Researcher: The target is a phage gp6-like head-tail connector protein from Clostridia: MNLYADYEYYTSTYKGNLAKEEFEKSIMKASAYVRRITFGRADDNMEMEEVKLAACSVCDLIANDEKVRSKHSGRAVTSENTDGYSVSYESGGNGETADDLLKRNIFDTLLLYLEPTRLLYMGVEL

The starting binder is this nanobody: EVQLVESGGGLVQPGGSLTLSCAASGFTVSKYANAWYRQAPGKKRELVAGIFIRDIGNVMDSVKGRFTISRDNAKNSVYLQMNSLRAEDTAVYYCARSKDDDLFEDAFDHWGQGTLVTVSS

What is the site like?

Modeller: Target helices supply aromatic Y33 and F107, aliphatic I37 and L111, and basic R35, R36, R41, K103 and R104. Loops add F39 and the stretch from L119 to G123. Numbering is sequential along each chain, with no antibody scheme. All structures here are model-generated, and binding effects are predicted from those interfaces rather than measured.

Researcher: What do I53->L and R54->F do together in the binder's CDR2 loop?

Modeller: They are expected to enhance affinity, and this mutant becomes the baseline. The starting nanobody cannot be placed reliably on the target. Now both new side chains rest against target K103 and F107, and F54 also reaches target R104. Replacing a positive charge with an aromatic ring plausibly suits this basic, partly hydrophobic patch, though neither mutation can be credited alone.

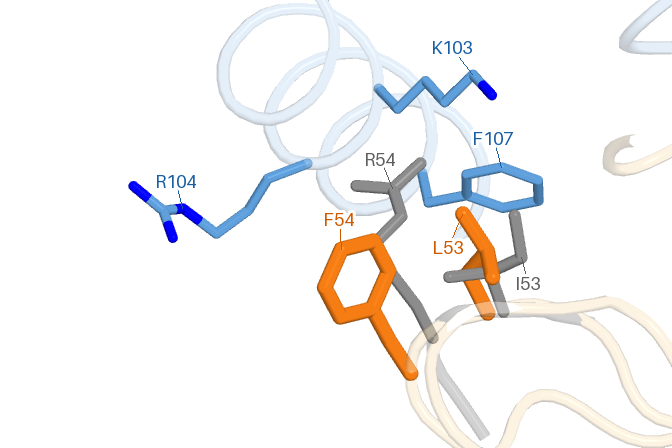
I53->L and R54->F, with the old binder overlaid on the new pose, old side chains gray, new ones orange and target K103, R104 and F107 blue. These views use one predicted model apiece and draw its polar contacts as dashes; the discussion ignores those that don't recur across predictions.

Researcher: What about N58->D, also in CDR2?

Modeller: It is a far poorer predicted binder. N58 hydrogen-bonds to target R41 and the backbone of I37, L119 and Y121, while lying against F39 and L120. With aspartate, no dependable binding mode emerges. Its shape is similar, so the likely problem is the added charge or the loss of the amide's hydrogen-bond donor.

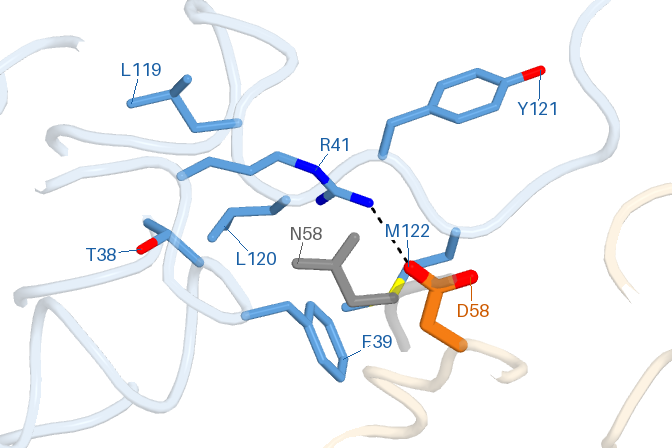
N58->D beside target F39, R41, L119 and Y121.

Researcher: And next door, V59->Y?

Modeller: That is computed to be unfavorable. Both residues touch target Y121 and hydrogen-bond through their backbone to R41, so the contacts don't explain the decline.

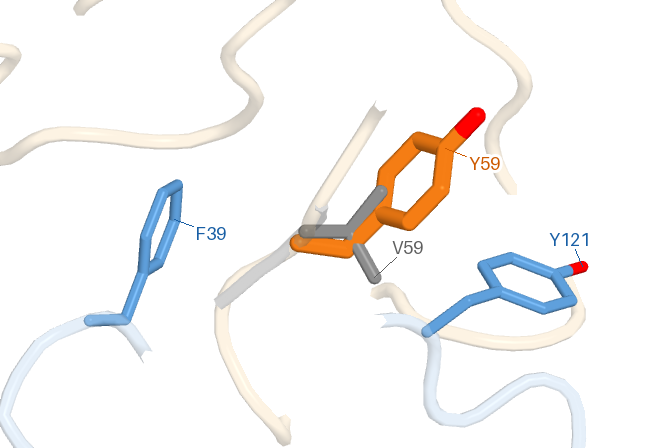
V59->Y near target F39 and Y121.

Researcher: Suppose V59->Y comes with D55->G in the same loop?

Modeller: The pair is expected to reduce affinity relative to the baseline. D55 only grazes target M122, whereas the G55 backbone hydrogen-bonds to target G123 and E125. Position 59 keeps its contacts, and binder I51, G57 and I69 gain others along the target loop. However, binder F54 loses target K103, and N58 loses target L120 and its bond to Y121. The added contacts apparently don't offset the costs.

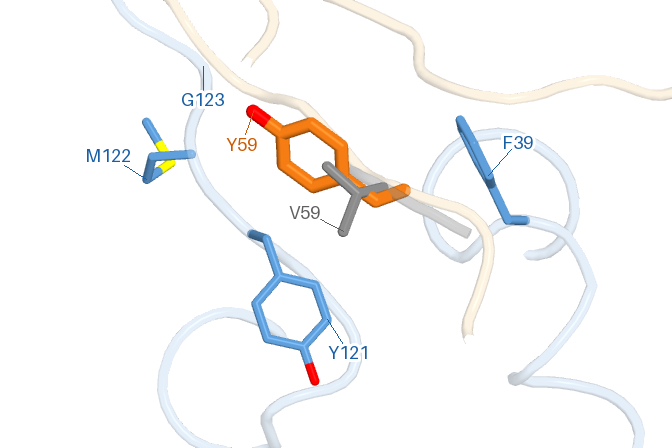
V59->Y with target F39, Y121, M122 and G123.

Researcher: How does N58->A fare with F104->R in CDR3?

Modeller: Predicted affinity falls sharply, and the binder's placement becomes uncertain. Alanine cannot make asparagine's side-chain hydrogen bonds. Binder F104 sits at the edge of target R35 and R36, where another arginine might be repelled. Either mutation could contribute.

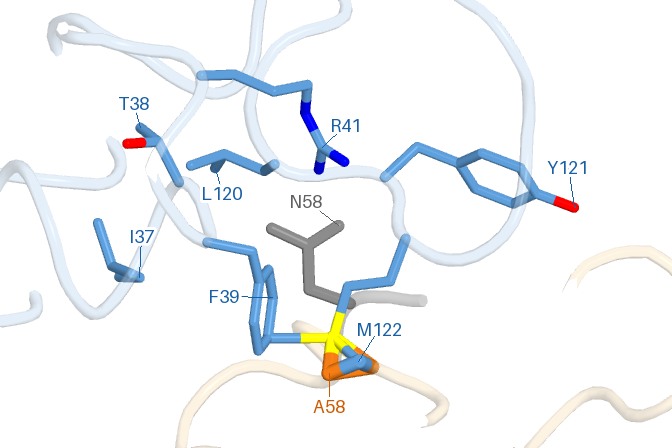
N58->A among target I37, F39, R41 and Y121.

Researcher: What happens with F52->G in CDR2?

Modeller: It is computed to be strongly unfavorable. The F52 ring nestles among target R36, I37, F39 and F107. Glycine gives no convincing complex, probably because it leaves that largely hydrophobic space empty.

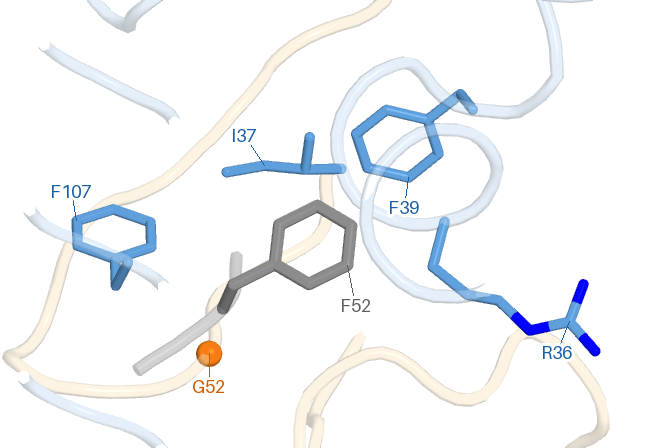
F52->G facing target R36, I37, F39 and F107.

Researcher: And N58->A combined with V59->Y?

Modeller: This mutant is a much poorer predicted binder, with no settled orientation on the target. V59->Y alone costs less and keeps its contacts, which suggests that losing N58's hydrogen bonds does the extra damage.

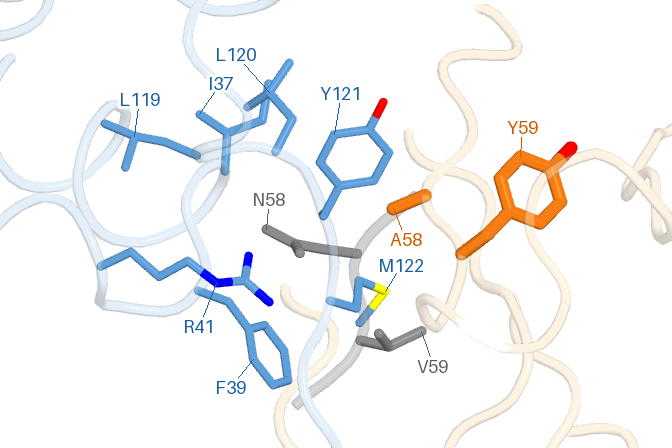
N58->A and V59->Y near target I37, F39, R41 and Y121.

Researcher: What does a larger residue do, as in N58->W?

Modeller: It is expected to reduce affinity greatly. No reliable complex is modelled, and the bulky indole probably cannot fit where the small amide meets the target backbone.

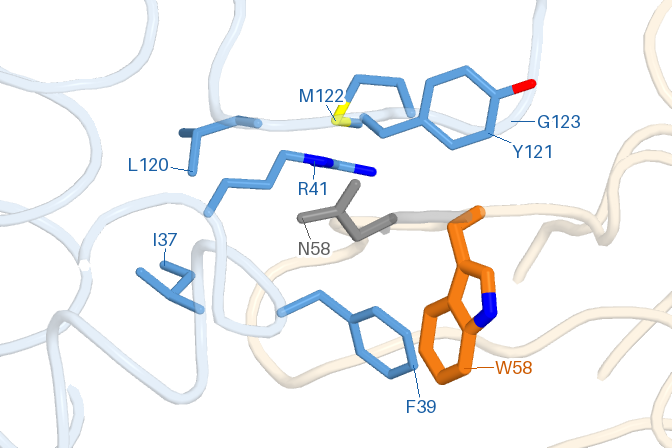
N58->W beside target I37, F39, R41 and Y121.

Researcher: And V59->W?

Modeller: That is computed to be very unfavorable. Valine rests on target Y121, but with tryptophan the whole binding arrangement is in doubt. Taken with the tyrosine result, this suggests limited room for large rings.

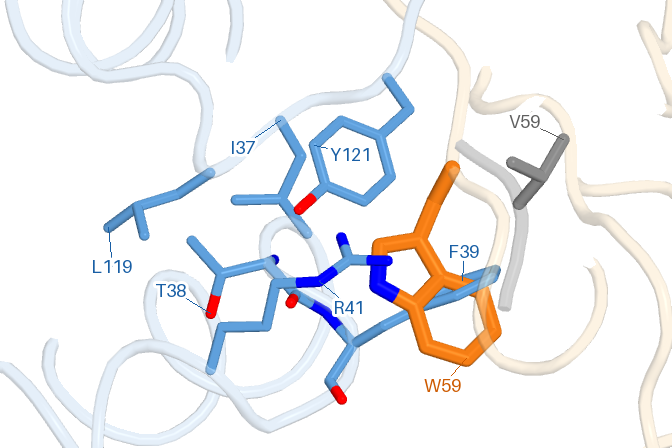
V59->W overlaid on the baseline pose, with target F39, R41 and Y121.

Researcher: How about I56->Y in CDR2?

Modeller: It makes a poorer predicted binder. I56 fits against target I37, F107 and L111. Tyrosine keeps the latter two and hydrogen-bonds to target D108, but loses I37, while binder N58 loses its bond to the target L119 backbone. The larger ring may nudge the loop out of position.

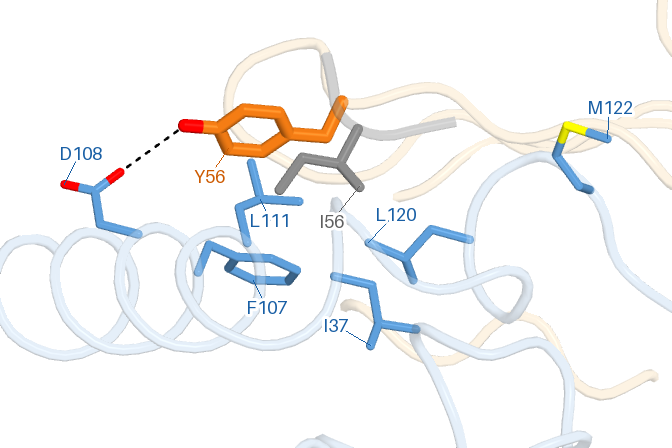
I56->Y among target I37, F107, D108 and L111.

Researcher: In CDR3, what does F104->E do?

Modeller: Predicted affinity is essentially unchanged, and the baseline stays. Binder F104 only brushes target R35 and R36, and glutamate makes no lasting contact. An opposite charge nearby does not guarantee a salt bridge.

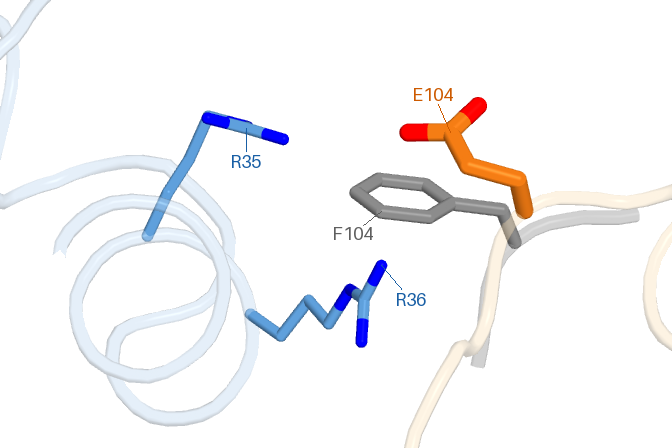
F104->E near target R35 and R36.

Researcher: What about L53->D in CDR2 with D101->K in CDR3?

Modeller: Together they are expected to reduce affinity. D53 turns leucine's contact with target K103 into a salt bridge and still touches F107. Binder D101 lies against target F107, whereas K101 instead makes a backbone hydrogen bond to target K103. Binder N58 also loses its bond to target L119, and V59 its contact with Y121. Those losses may outweigh the salt bridge, but the two mutations' effects can't be separated.

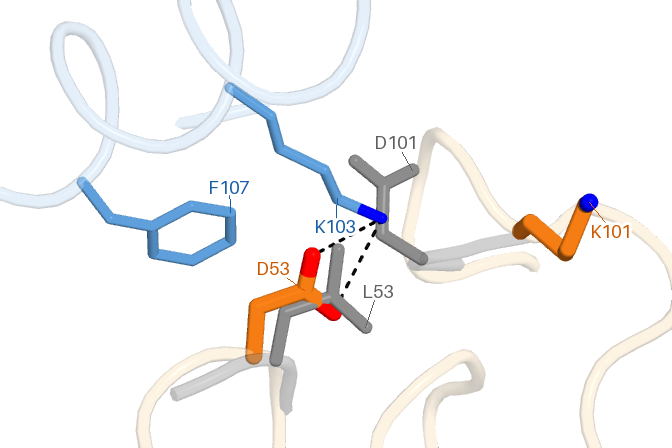
L53->D and D101->K by target K103 and F107, with the old binder overlaid on the new pose.

Researcher: And F52->Y?

Modeller: It is computed to be unfavorable. Tyrosine keeps phenylalanine's packing partners and adds a hydrogen bond to the target R36 backbone, so the contacts offer no clear cause. Burying the hydroxyl may cost more than that bond returns.

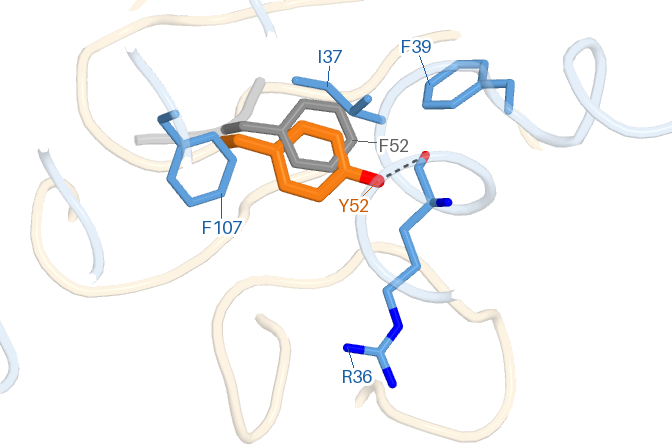
F52->Y facing target R36, I37, F39 and F107.

Researcher: How do F54->L and N58->L fare together?

Modeller: The mutant is a far poorer predicted binder and has no trustworthy placement. It gives up the ring that lies against target K103, R104 and F107, along with the amide at binder position 58. The other N58 mutants make the amide a likely cause, although F54->L may contribute.

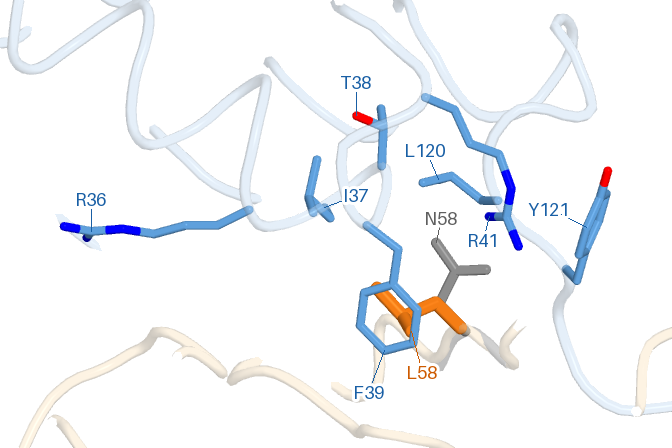
N58->L overlaid on the baseline pose, with target I37, F39, R41 and Y121.

Researcher: What does F108->L do in CDR3?

Modeller: It is expected to enhance affinity greatly, and it joins the baseline. Neither residue makes steady contact with the target, but binder F104 now reaches target F39. The effect is presumably indirect, perhaps through how CDR3 settles.

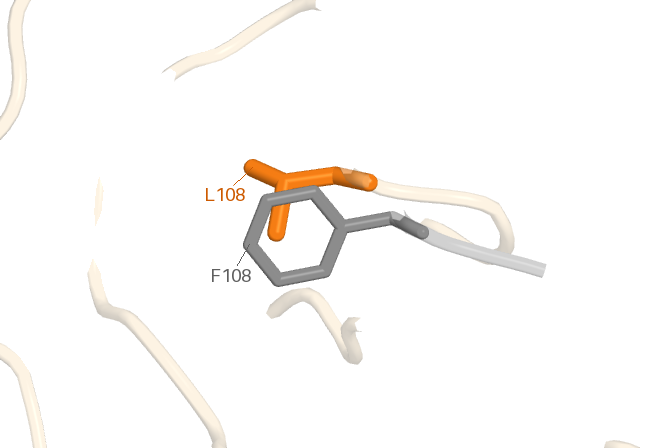
F108->L, with no target residue close enough to draw.

Researcher: And G57->T in CDR2?

Modeller: This is a better predicted binder and becomes the baseline. Glycine skims target L120, Y121 and M122, while threonine skims Y121, M122 and G123. Binder D61 gains a hydrogen bond to target Y121, so threonine may help by adjusting the loop's shape.

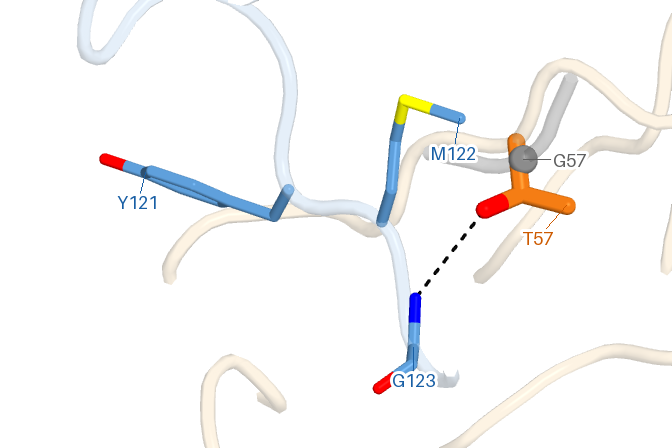
G57->T alongside target Y121, M122 and G123.

Researcher: What about G50->P, at the start of CDR2?

Modeller: It is expected to reduce affinity. Proline presses against target F39, which glycine hardly reaches, but binder F52 and F104 both lose that ring. Binder K64 also replaces D61 in hydrogen-bonding to target Y121. Proline seems to displace more useful packing.

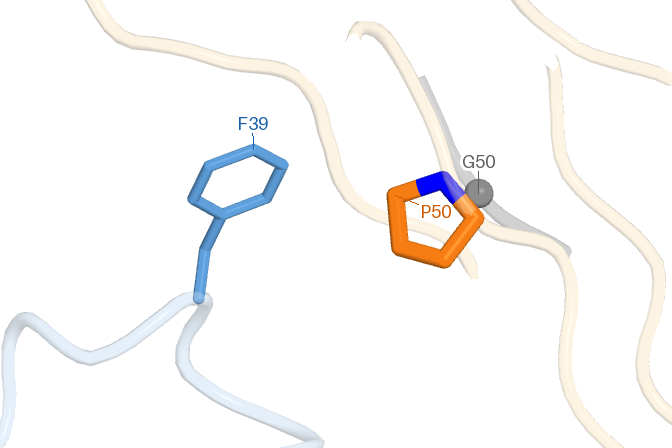
G50->P next to target F39.

Researcher: And G50->Q?

Modeller: That is computed to be highly unfavorable, leaving no well-defined complex. Both replacements suggest that glycine leaves necessary room for target F39.

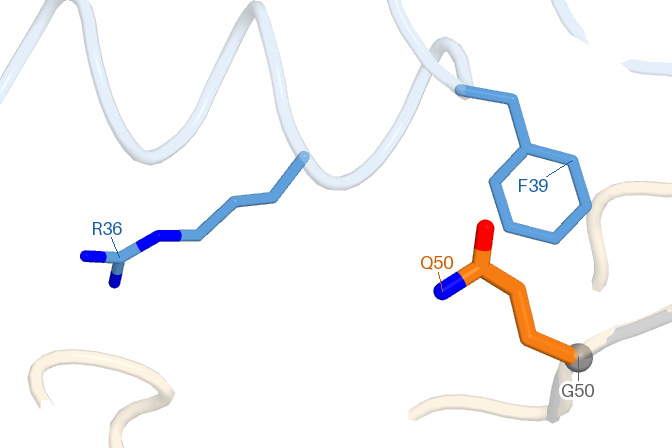
G50->Q overlaid on the baseline pose, with target R36 and F39.

Researcher: Which design is best overall?

Modeller: The one carrying I53->L, R54->F, G57->T and F108->L. It is a far better predicted binder than the start, with a confidently modelled interface: EVQLVESGGGLVQPGGSLTLSCAASGFTVSKYANAWYRQAPGKKRELVAGIFLFDITNVMDSVKGRFTISRDNAKNSVYLQMNSLRAEDTAVYYCARSKDDDLFEDALDHWGQGTLVTVSS

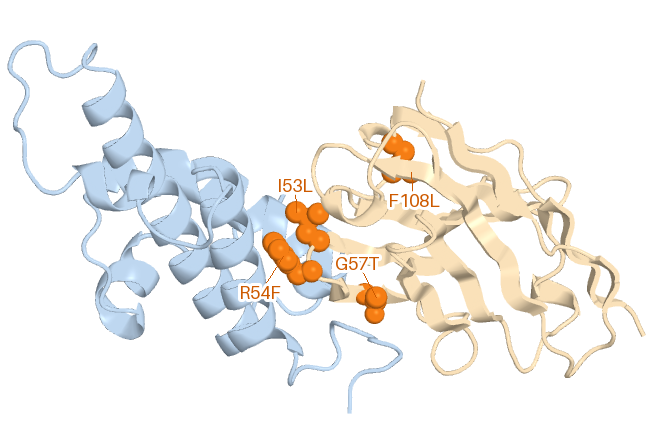
The final complex, with the target pale blue, the binder pale orange and side chains that differ from the start as orange spheres.

Researcher: So what does this target want from a binder?

Modeller: The predictions favor a CDR2 that combines hydrophobic packing with precise hydrogen bonds. Binder F52, L53, F54 and I56 surround target F107, while the N58 amide ties into target R41 and the backbone of I37, L119 and Y121. From the binder's framework, L47 and M60 cover target F39, and D61 engages R41 and Y121. In CDR3, D101 and D102 form salt bridges with target K103 and R36 respectively, and F104 lies against R35, R36 and F39.

They also favor glycine at binder position 50, compact valine at 59, threonine at 57 and leucine at 108, the last two with little or no direct contact. They argue against replacing N58, removing or hydroxylating the F52 ring, putting large aromatics at 56 or 59, and crowding target F39 from position 50.